# A nanobody against a bacteriocin immunity protein

The starting design was a 120-residue nanobody (VHH) set against the helices of a bacteriocin immunity protein from Lacticaseibacillus. Nothing was measured experimentally; structures and binding effects alike were computational predictions. Numbering is sequential along each chain.

Target: MDISKKLSEQQQSVSDLIHELYNCLAQADDPKTKDIRESLMRAYQHIGQRDPVVVANKLANYLHFTGYNEKIKFTESELELITQISQIGQHAGLNGSYRAWYGDKSQF

Starting design: QVQLVESGGALVQPGGSLRLSCAASGRTFGISSMRWYRQAPGKEREWVAYIPKGPFPPLYEDSVKGRFTISRDDARNTVYLQMNSLKPEDTAVYYCAAVEIRRGKREIYWGQGTQVTVSS

The predicted pose of the binder on its target:
């Protein structure tokens, strides 16, 4: 009960940030963000089977790397959402074997 | 401010169906997602269903999957919970909640609740 309840709340928080960021990017419909939008949808679809803090960590790293690599100028609102995702992801466990695959959308 | 009013709670027999409504009013433009929770007597409030804005499918707590369906009518700012195959353990006060996100900050608003009783 307690563990399941906590995961559900984290899933919902991460899902809220994913949806809002996706909707902001989709409104602009910029081809540069197509892969990011697909990665956000994929992350949402798998949120129920994965640790939401780990998803947030991988997503934040992917967004920062891909945004830089593709020279994407995120809006202030989008940057605030990315920051919130990153803050959640900073609590990913301290196991030394965890690593994000920067830029690799298949990790989602 | 967002105000939420649930309705549709009733006494139903096991195996029956019921549809709850949650009407949102006030500054509803910023609502990112809407949710249903329930609280049975003597128990903590628990999440039931989640529906976000946009093209994303809803999420459900495991014990209601396949029996409950959350949906929304954006024109009326209303969220519904269709409950089928009701069981006595579904007896609870059902609460609607809305999450607003503004500049990356989340705020949650709660309704007053509507009573669902499943009994012979």
């Amino acid at each position: 009960m307690d563990i399941s309840k906590k995961l559900s709340e984290q899933q919902q928080s991460v899902s809220d940030l994913i949806h809002e960021l996706y909707n902001c990017l989709a409104q602009a419909d910029d081809p540069k963000t197509k892969d990011i939008r697909e990665s956000l949808m994929r992350a949402y679809q798998h949120i129920g089977q994965r640790d939401p803090v780990v998803v947030a960590n991988k997503l934040a790293n992917y967004l920062h790397f891909t945004g830089y690599n593709e020279k994407i100028k995120f809006t202030e609102s989008e940057l605030e959402l990315i920051t919130q995702i990153s803050q959640i992801g900073q609590h990913a466990g301290l196991n030394g074997s965890y690593r994000a695959w920067y830029g690799d959308k298949s990790q989602f | 401010q967002v105000q939420l009013v649930e309705s549709g709670g009733a006494l139903v027999q096991p195996g029956g169906s019921l549809r709850l409504s949650c009407a949102a009013s006030g500054r509803t433009f910023g609502i990112s997602s809407m949710r249903w929770y329930r609280q049975a007597p003597g128990k903590e409030r628990e999440w039931v269903a989640y529906i976000p804005k946009g093209p994303f499918p809803p999420l459900y707590e495991d014990s209601v999957k396949g029996r409950f369906t959350i949906s929304r009518d954006d024109a009326r700012n209303t969220v519904y919970l269709q409950m089928n195959s009701l069981k006595p353990e579904d007896t609870a006060v059902y609460y609607c909640a809305a999450v607003e996100i503004r500049r990356g900050k989340r705020e949650i608003y709660w309704g007053q609740g509507t009573q669902v009783t499943v009994s012979s």

The binder's CDR2 lay across target H19, Y22, M41 and Y44. CDR1 made polar contacts with target Q12, D16 and E20, and framework residues Y37 and W47 also met that glutamine. CDR3 reached target S13, D16, E20 and E76.

## Round 1: S33M

Binder S33, in CDR1, hydrogen-bonded to target D16. The predicted effect of S33M on binding, judged against the starting design, was a reduction. No reliable pose emerged. Methionine probably forfeited the hydroxyl's bond while crowding the site.

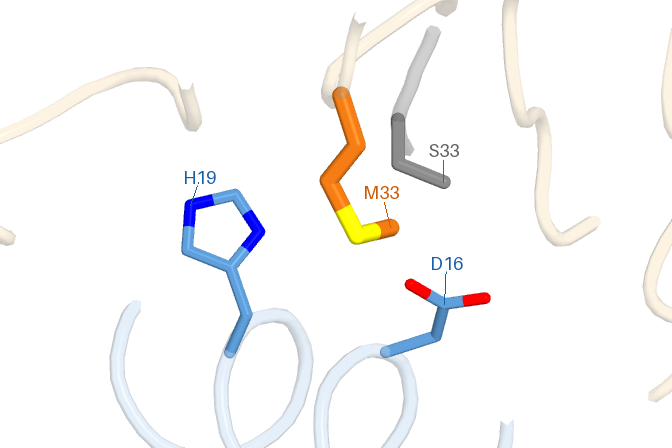
S33M beside target D16 and H19, with the old side chain gray, the new one orange and target residues blue. In every panel, a dashed line is a polar contact in that particular model; a bond that most other predictions lack is treated as absent in the text.

## Round 2: G54L+P55D+P57W+G104Q

In CDR2, G54 grazed target N23, P55 rested on target Y22, and P57 held target Y44 through packing and a backbone hydrogen bond. CDR3's G104 skimmed target E80, L81 and Q84. Think of this set as a large predicted downgrade to binding. The variant could not be placed with confidence. Replacing a glycine and both prolines may have reshaped CDR2, though no mutation was isolated.

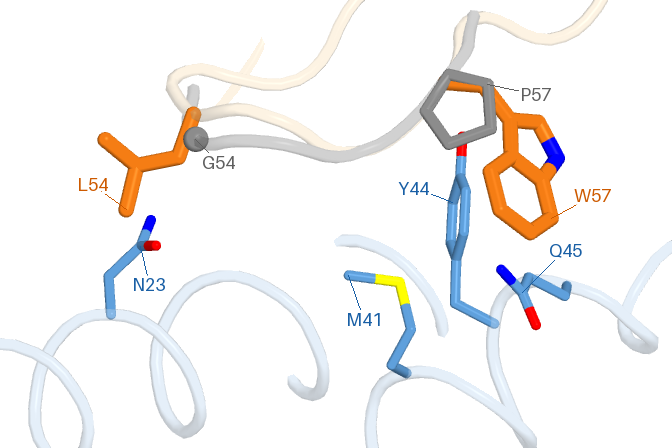
P57W and G54L laid onto the earlier pose, with target N23, M41, Y44 and Q45.

## Round 3: R106H

CDR3's R106 formed a salt bridge with target D16 and both packed against and hydrogen-bonded to target S13. R106H in the binder left predicted binding about as it was. Histidine bonded to the backbone of target S13 and lay against S13, D16 and L17, so broader packing may have offset the lost salt bridge.

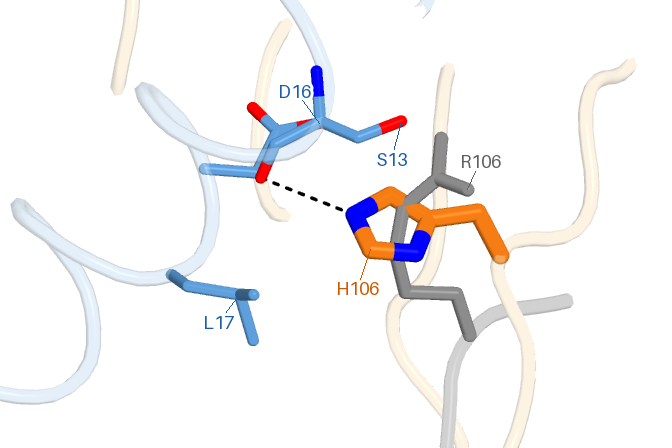
R106H with target S13, D16 and L17.

## Round 4: F56N

CDR2's F56 nestled among target H19, Y22, M41 and Y44. F56N greatly weakened predicted binding. No dependable pose was found; a small amide presumably could not replace a ring among these aromatic and nonpolar surfaces.

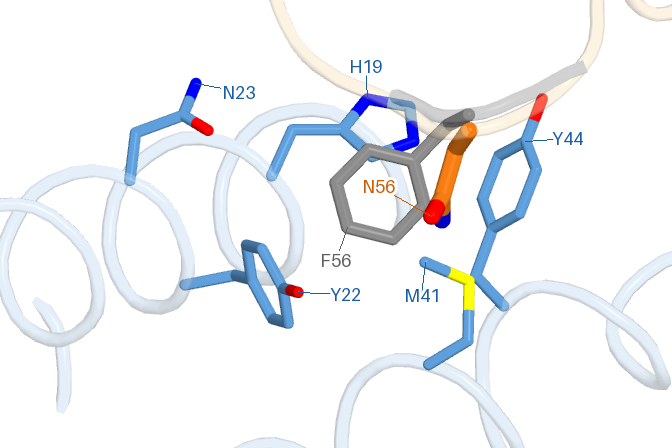
F56N laid onto the earlier pose, with target H19, Y22, M41 and Y44.

## Round 5: R106Y

The binder was altered by R106Y, again replacing the arginine beside target S13 and D16. Its modelled grip was thereby kept much as it was. Tyrosine packed against both residues and hydrogen-bonded to target D16 and the S13 backbone, suggesting that a ring could stand in for the charge.

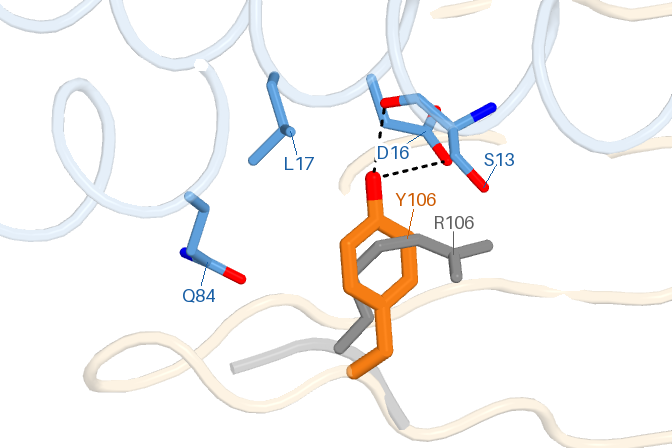
R106Y with target S13, D16, L17 and Q84.

## Round 6: F56D

F56D removed the binder's ring from target H19, Y22, M41 and Y44. As a variant of the best design so far, still the starting one, it was a far weaker predicted binder. Its placement was uncertain. Burying a carboxylate is costly, but neutral asparagine also fared badly, pointing to lost packing as the shared cause.

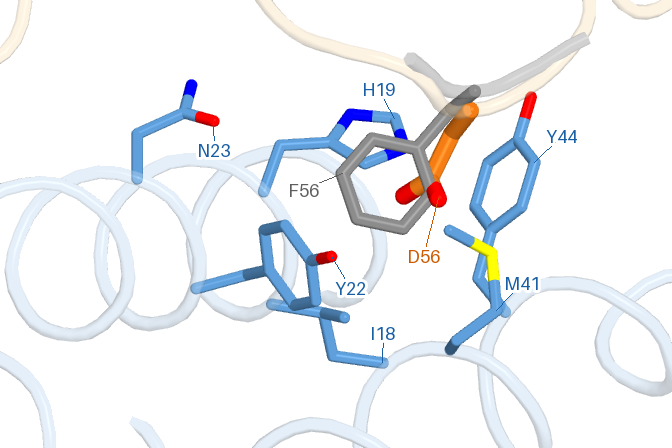
F56D laid onto the earlier pose, with target H19, Y22, M41 and Y44.

## Round 7: G104E

Binder G104 lightly touched target E80, L81 and Q84. The computed effect of G104E on binding was roughly neutral. Glutamate only brushed target Q84, apparently too peripheral to matter much.

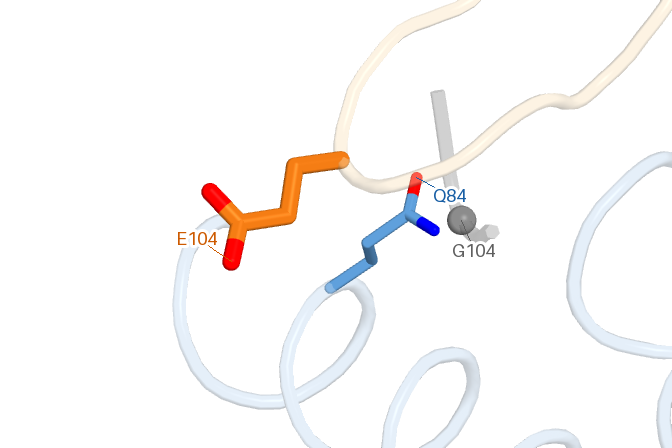
G104E near target Q84, with the old binder laid onto the new pose.

## Round 8: R103Q

CDR3's R103 formed a salt bridge with target E76. Think of R103Q as an essentially neutral mutation for predicted binding. Glutamine grazed target S77 and E80, while binder L59 gained packing with target I47 and binder G104 a backbone bond to target Q84. The bridge was probably either worth little or compensated for.

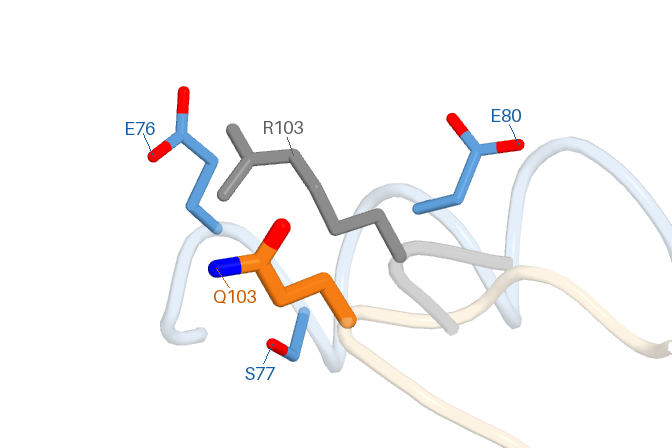
R103Q with target E76, S77 and E80.

## Round 9: K53S

CDR2's K53 hydrogen-bonded through its backbone to target N23. K53S in the binder left expected binding nearly as it was. Serine kept that bond and added another from its hydroxyl, perhaps balanced by binder Y50 losing its packing against target D16. The starting design remained the best so far.

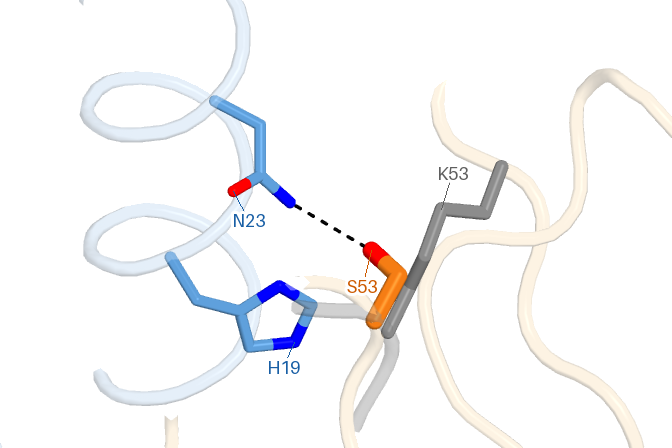
K53S with target H19 and N23.

## Round 10: L59Q

CDR2's L59 leaned on target Y44. L59Q greatly strengthened predicted binding and was carried forward. Glutamine kept that packing and added hydrogen bonds to target Q11 and S15, although binder R106 lost its bond to target S13. The amide likely satisfied polar partners that leucine could not.

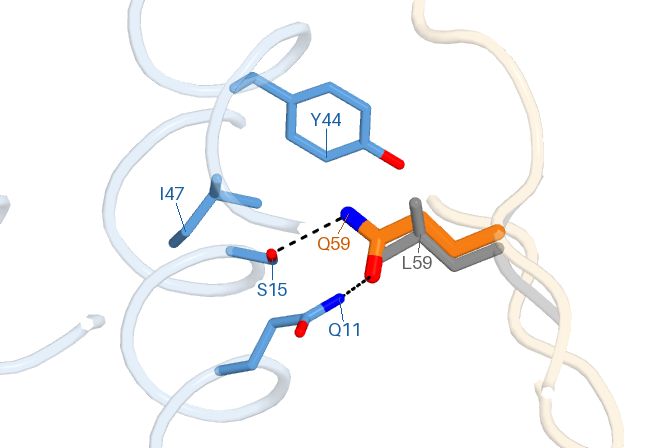
L59Q with target Q11, S15, Y44 and I47.

## Round 11: F29S+K53R+R103S+R106F

The binder was altered in all three CDRs. In the best design so far, F29 had no steady contact, K53 bonded to target E20 and N23, R103 grazed target E80, and R106 engaged target S13 and D16. The modelled grip was tightened, and all four mutations were kept.

Binder F106 lay against target S13, D16 and L17, and binder S32 gained a backbone bond to target H19. Binder S29 stayed clear, R53 brushed target H19 and N23, and S103 skimmed target E80. The ring's packing may have helped, but other rings there had been neutral, so the credit belonged to the set.

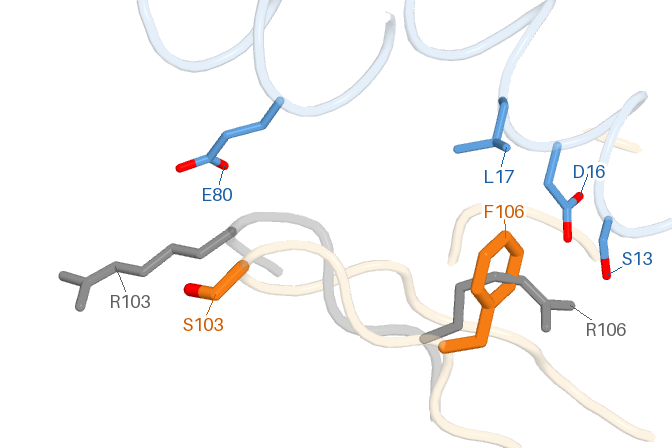
R106F and R103S with target S13, D16, L17 and E80.

## Round 12: K105V

CDR3's K105 had no lasting target contact. As a variant of the best design so far, K105V was predicted to bind about equally well, and was not kept. Valine found no partner either, which probably explained the indifference.

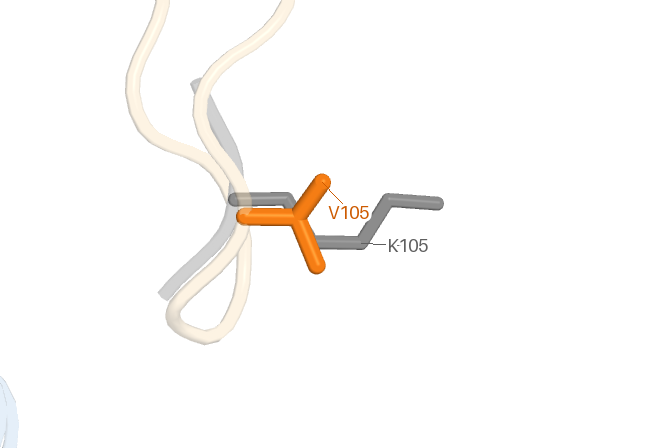
K105V, with no target residue close enough to draw.

## Round 13: S32F+R35K+R53K+P57L

Binder S32 hydrogen-bonded to target H19 and E20, while R35 bonded to target Q12 and formed a salt bridge with D16. Binder R53 brushed target H19 and N23, and P57 held target Y44. The predicted effect on binding, judged against the best design so far, was a large reduction. No trustworthy pose resulted. Crowding at binder position 32 and disrupted polar bonds were plausible causes, but the mutations could not be separated.

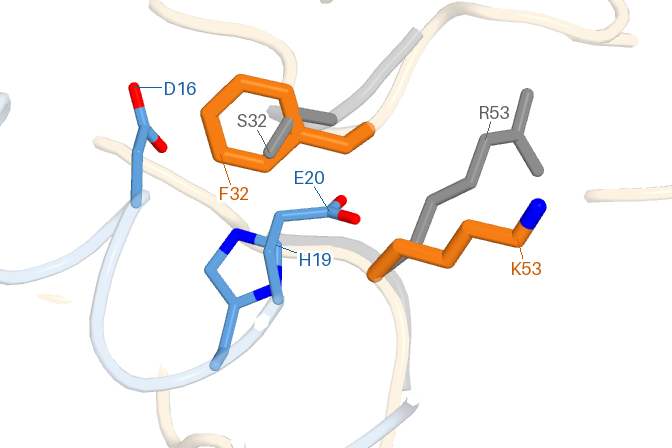
S32F and R53K laid onto the earlier pose, with target D16, H19 and E20.

## Round 14: Q59L+E100R+I101L+I108Y

Binder Q59 now hydrogen-bonded to target Q11, S15 and Y44. In CDR3, I101 rested on target D16, while E100 and I108 lacked steady contacts. Think of this combination as a predicted downgrade to binding. Binder L59 packed against target Y44 and I47, L101 met target E20, Y108 grazed target S13, and R100 stayed clear. Losing the glutamine's bonds was the likeliest cost.

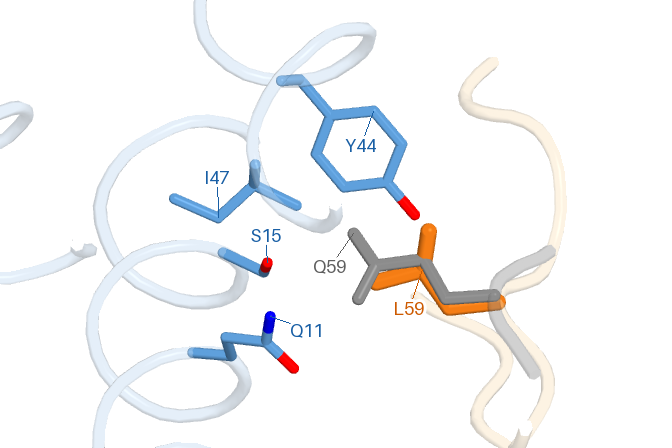
Q59L with target Q11, S15, Y44 and I47.

## Round 15: G30S+Q59L+F106R+E107T

Binder Q59 bonded to target Q11, S15 and Y44, and F106 covered target S13, D16 and L17. Binder G30 and E107 had no stable partners. These mutations in the binder sharply weakened computed binding. Leucine retained only the packing against target Y44, arginine regained the bridge to target D16 but left L17, and the other two remained unengaged. Undoing two previously adopted mutations probably contributed, despite new CDR3 contacts elsewhere.

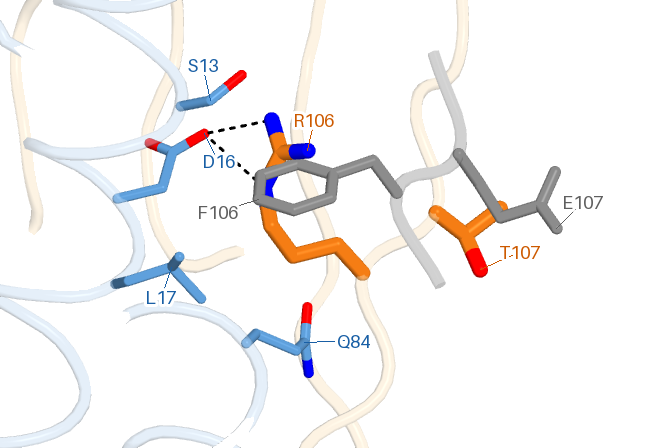
F106R and E107T with target S13, D16, L17 and Q84.

## Round 16: I101L

Binder I101 sat against target D16. I101L strengthened predicted binding and was kept. Leucine packed against target E20 instead. Binder F106 traded target S13 for E20 and L81, and the backbone of binder G104 bonded to target Q84. Moving the side-chain branch outward may have let CDR3 settle better, a benefit apparently masked in round 14.

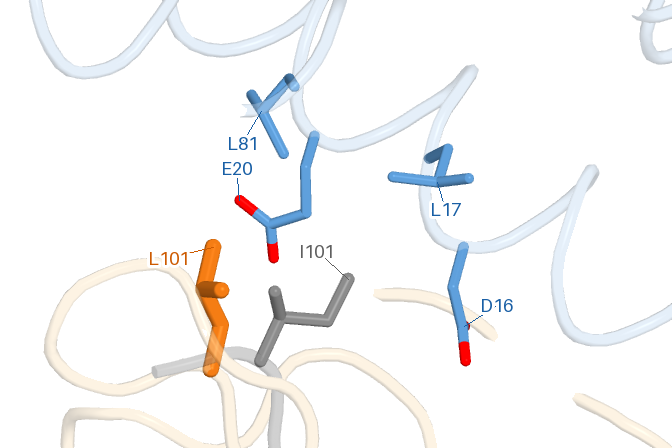
I101L with target D16, L17, E20 and L81.

## The final design: F29S+K53R+L59Q+I101L+R103S+R106F

Round 16 gave the best design overall, with a confidently modelled interface and far better predicted binding than the start.

Final design: QVQLVESGGALVQPGGSLRLSCAASGRTSGISSMRWYRQAPGKEREWVAYIPRGPFPPQYEDSVKGRFTISRDDARNTVYLQMNSLKPEDTAVYYCAAVELRSGKFEIYWGQGTQVTVSS

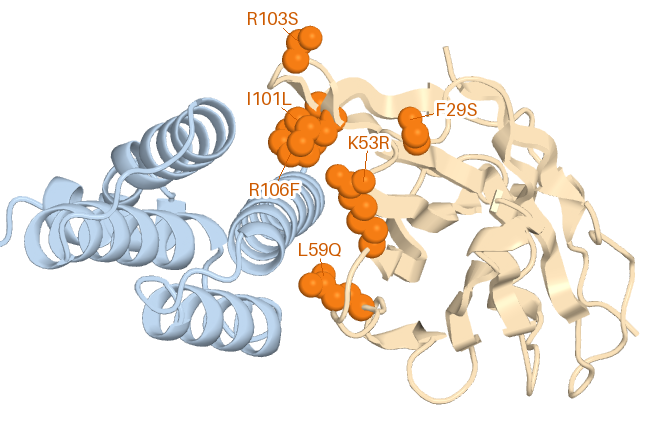
The final complex, with the target pale blue, the binder pale orange and side chains that differ from the start as orange spheres.

## What this target wants from a binder

The predictions favored a CDR2 with an aromatic F56 among target H19, Y22, M41 and Y44, and an amide at position 59 reaching target Q11 and S15. In CDR3 they favored L101 against target E20 and, less certainly, a nonpolar ring at 106 over target L17 and L81. Binder S32, S33, R35 and Y50 supplied hydroxyls and positive charge to the target's polar stripe of Q12, D16, H19 and E20.

The predictions argued against small polar residues at binder position 56, leucine at 59 and methionine at 33. Replacing binder S32 or the CDR2 prolines at 55 and 57 looked risky, though it was tried only in combinations. Single mutations that changed charge at binder positions 53 and 103 to 106 made little predicted difference.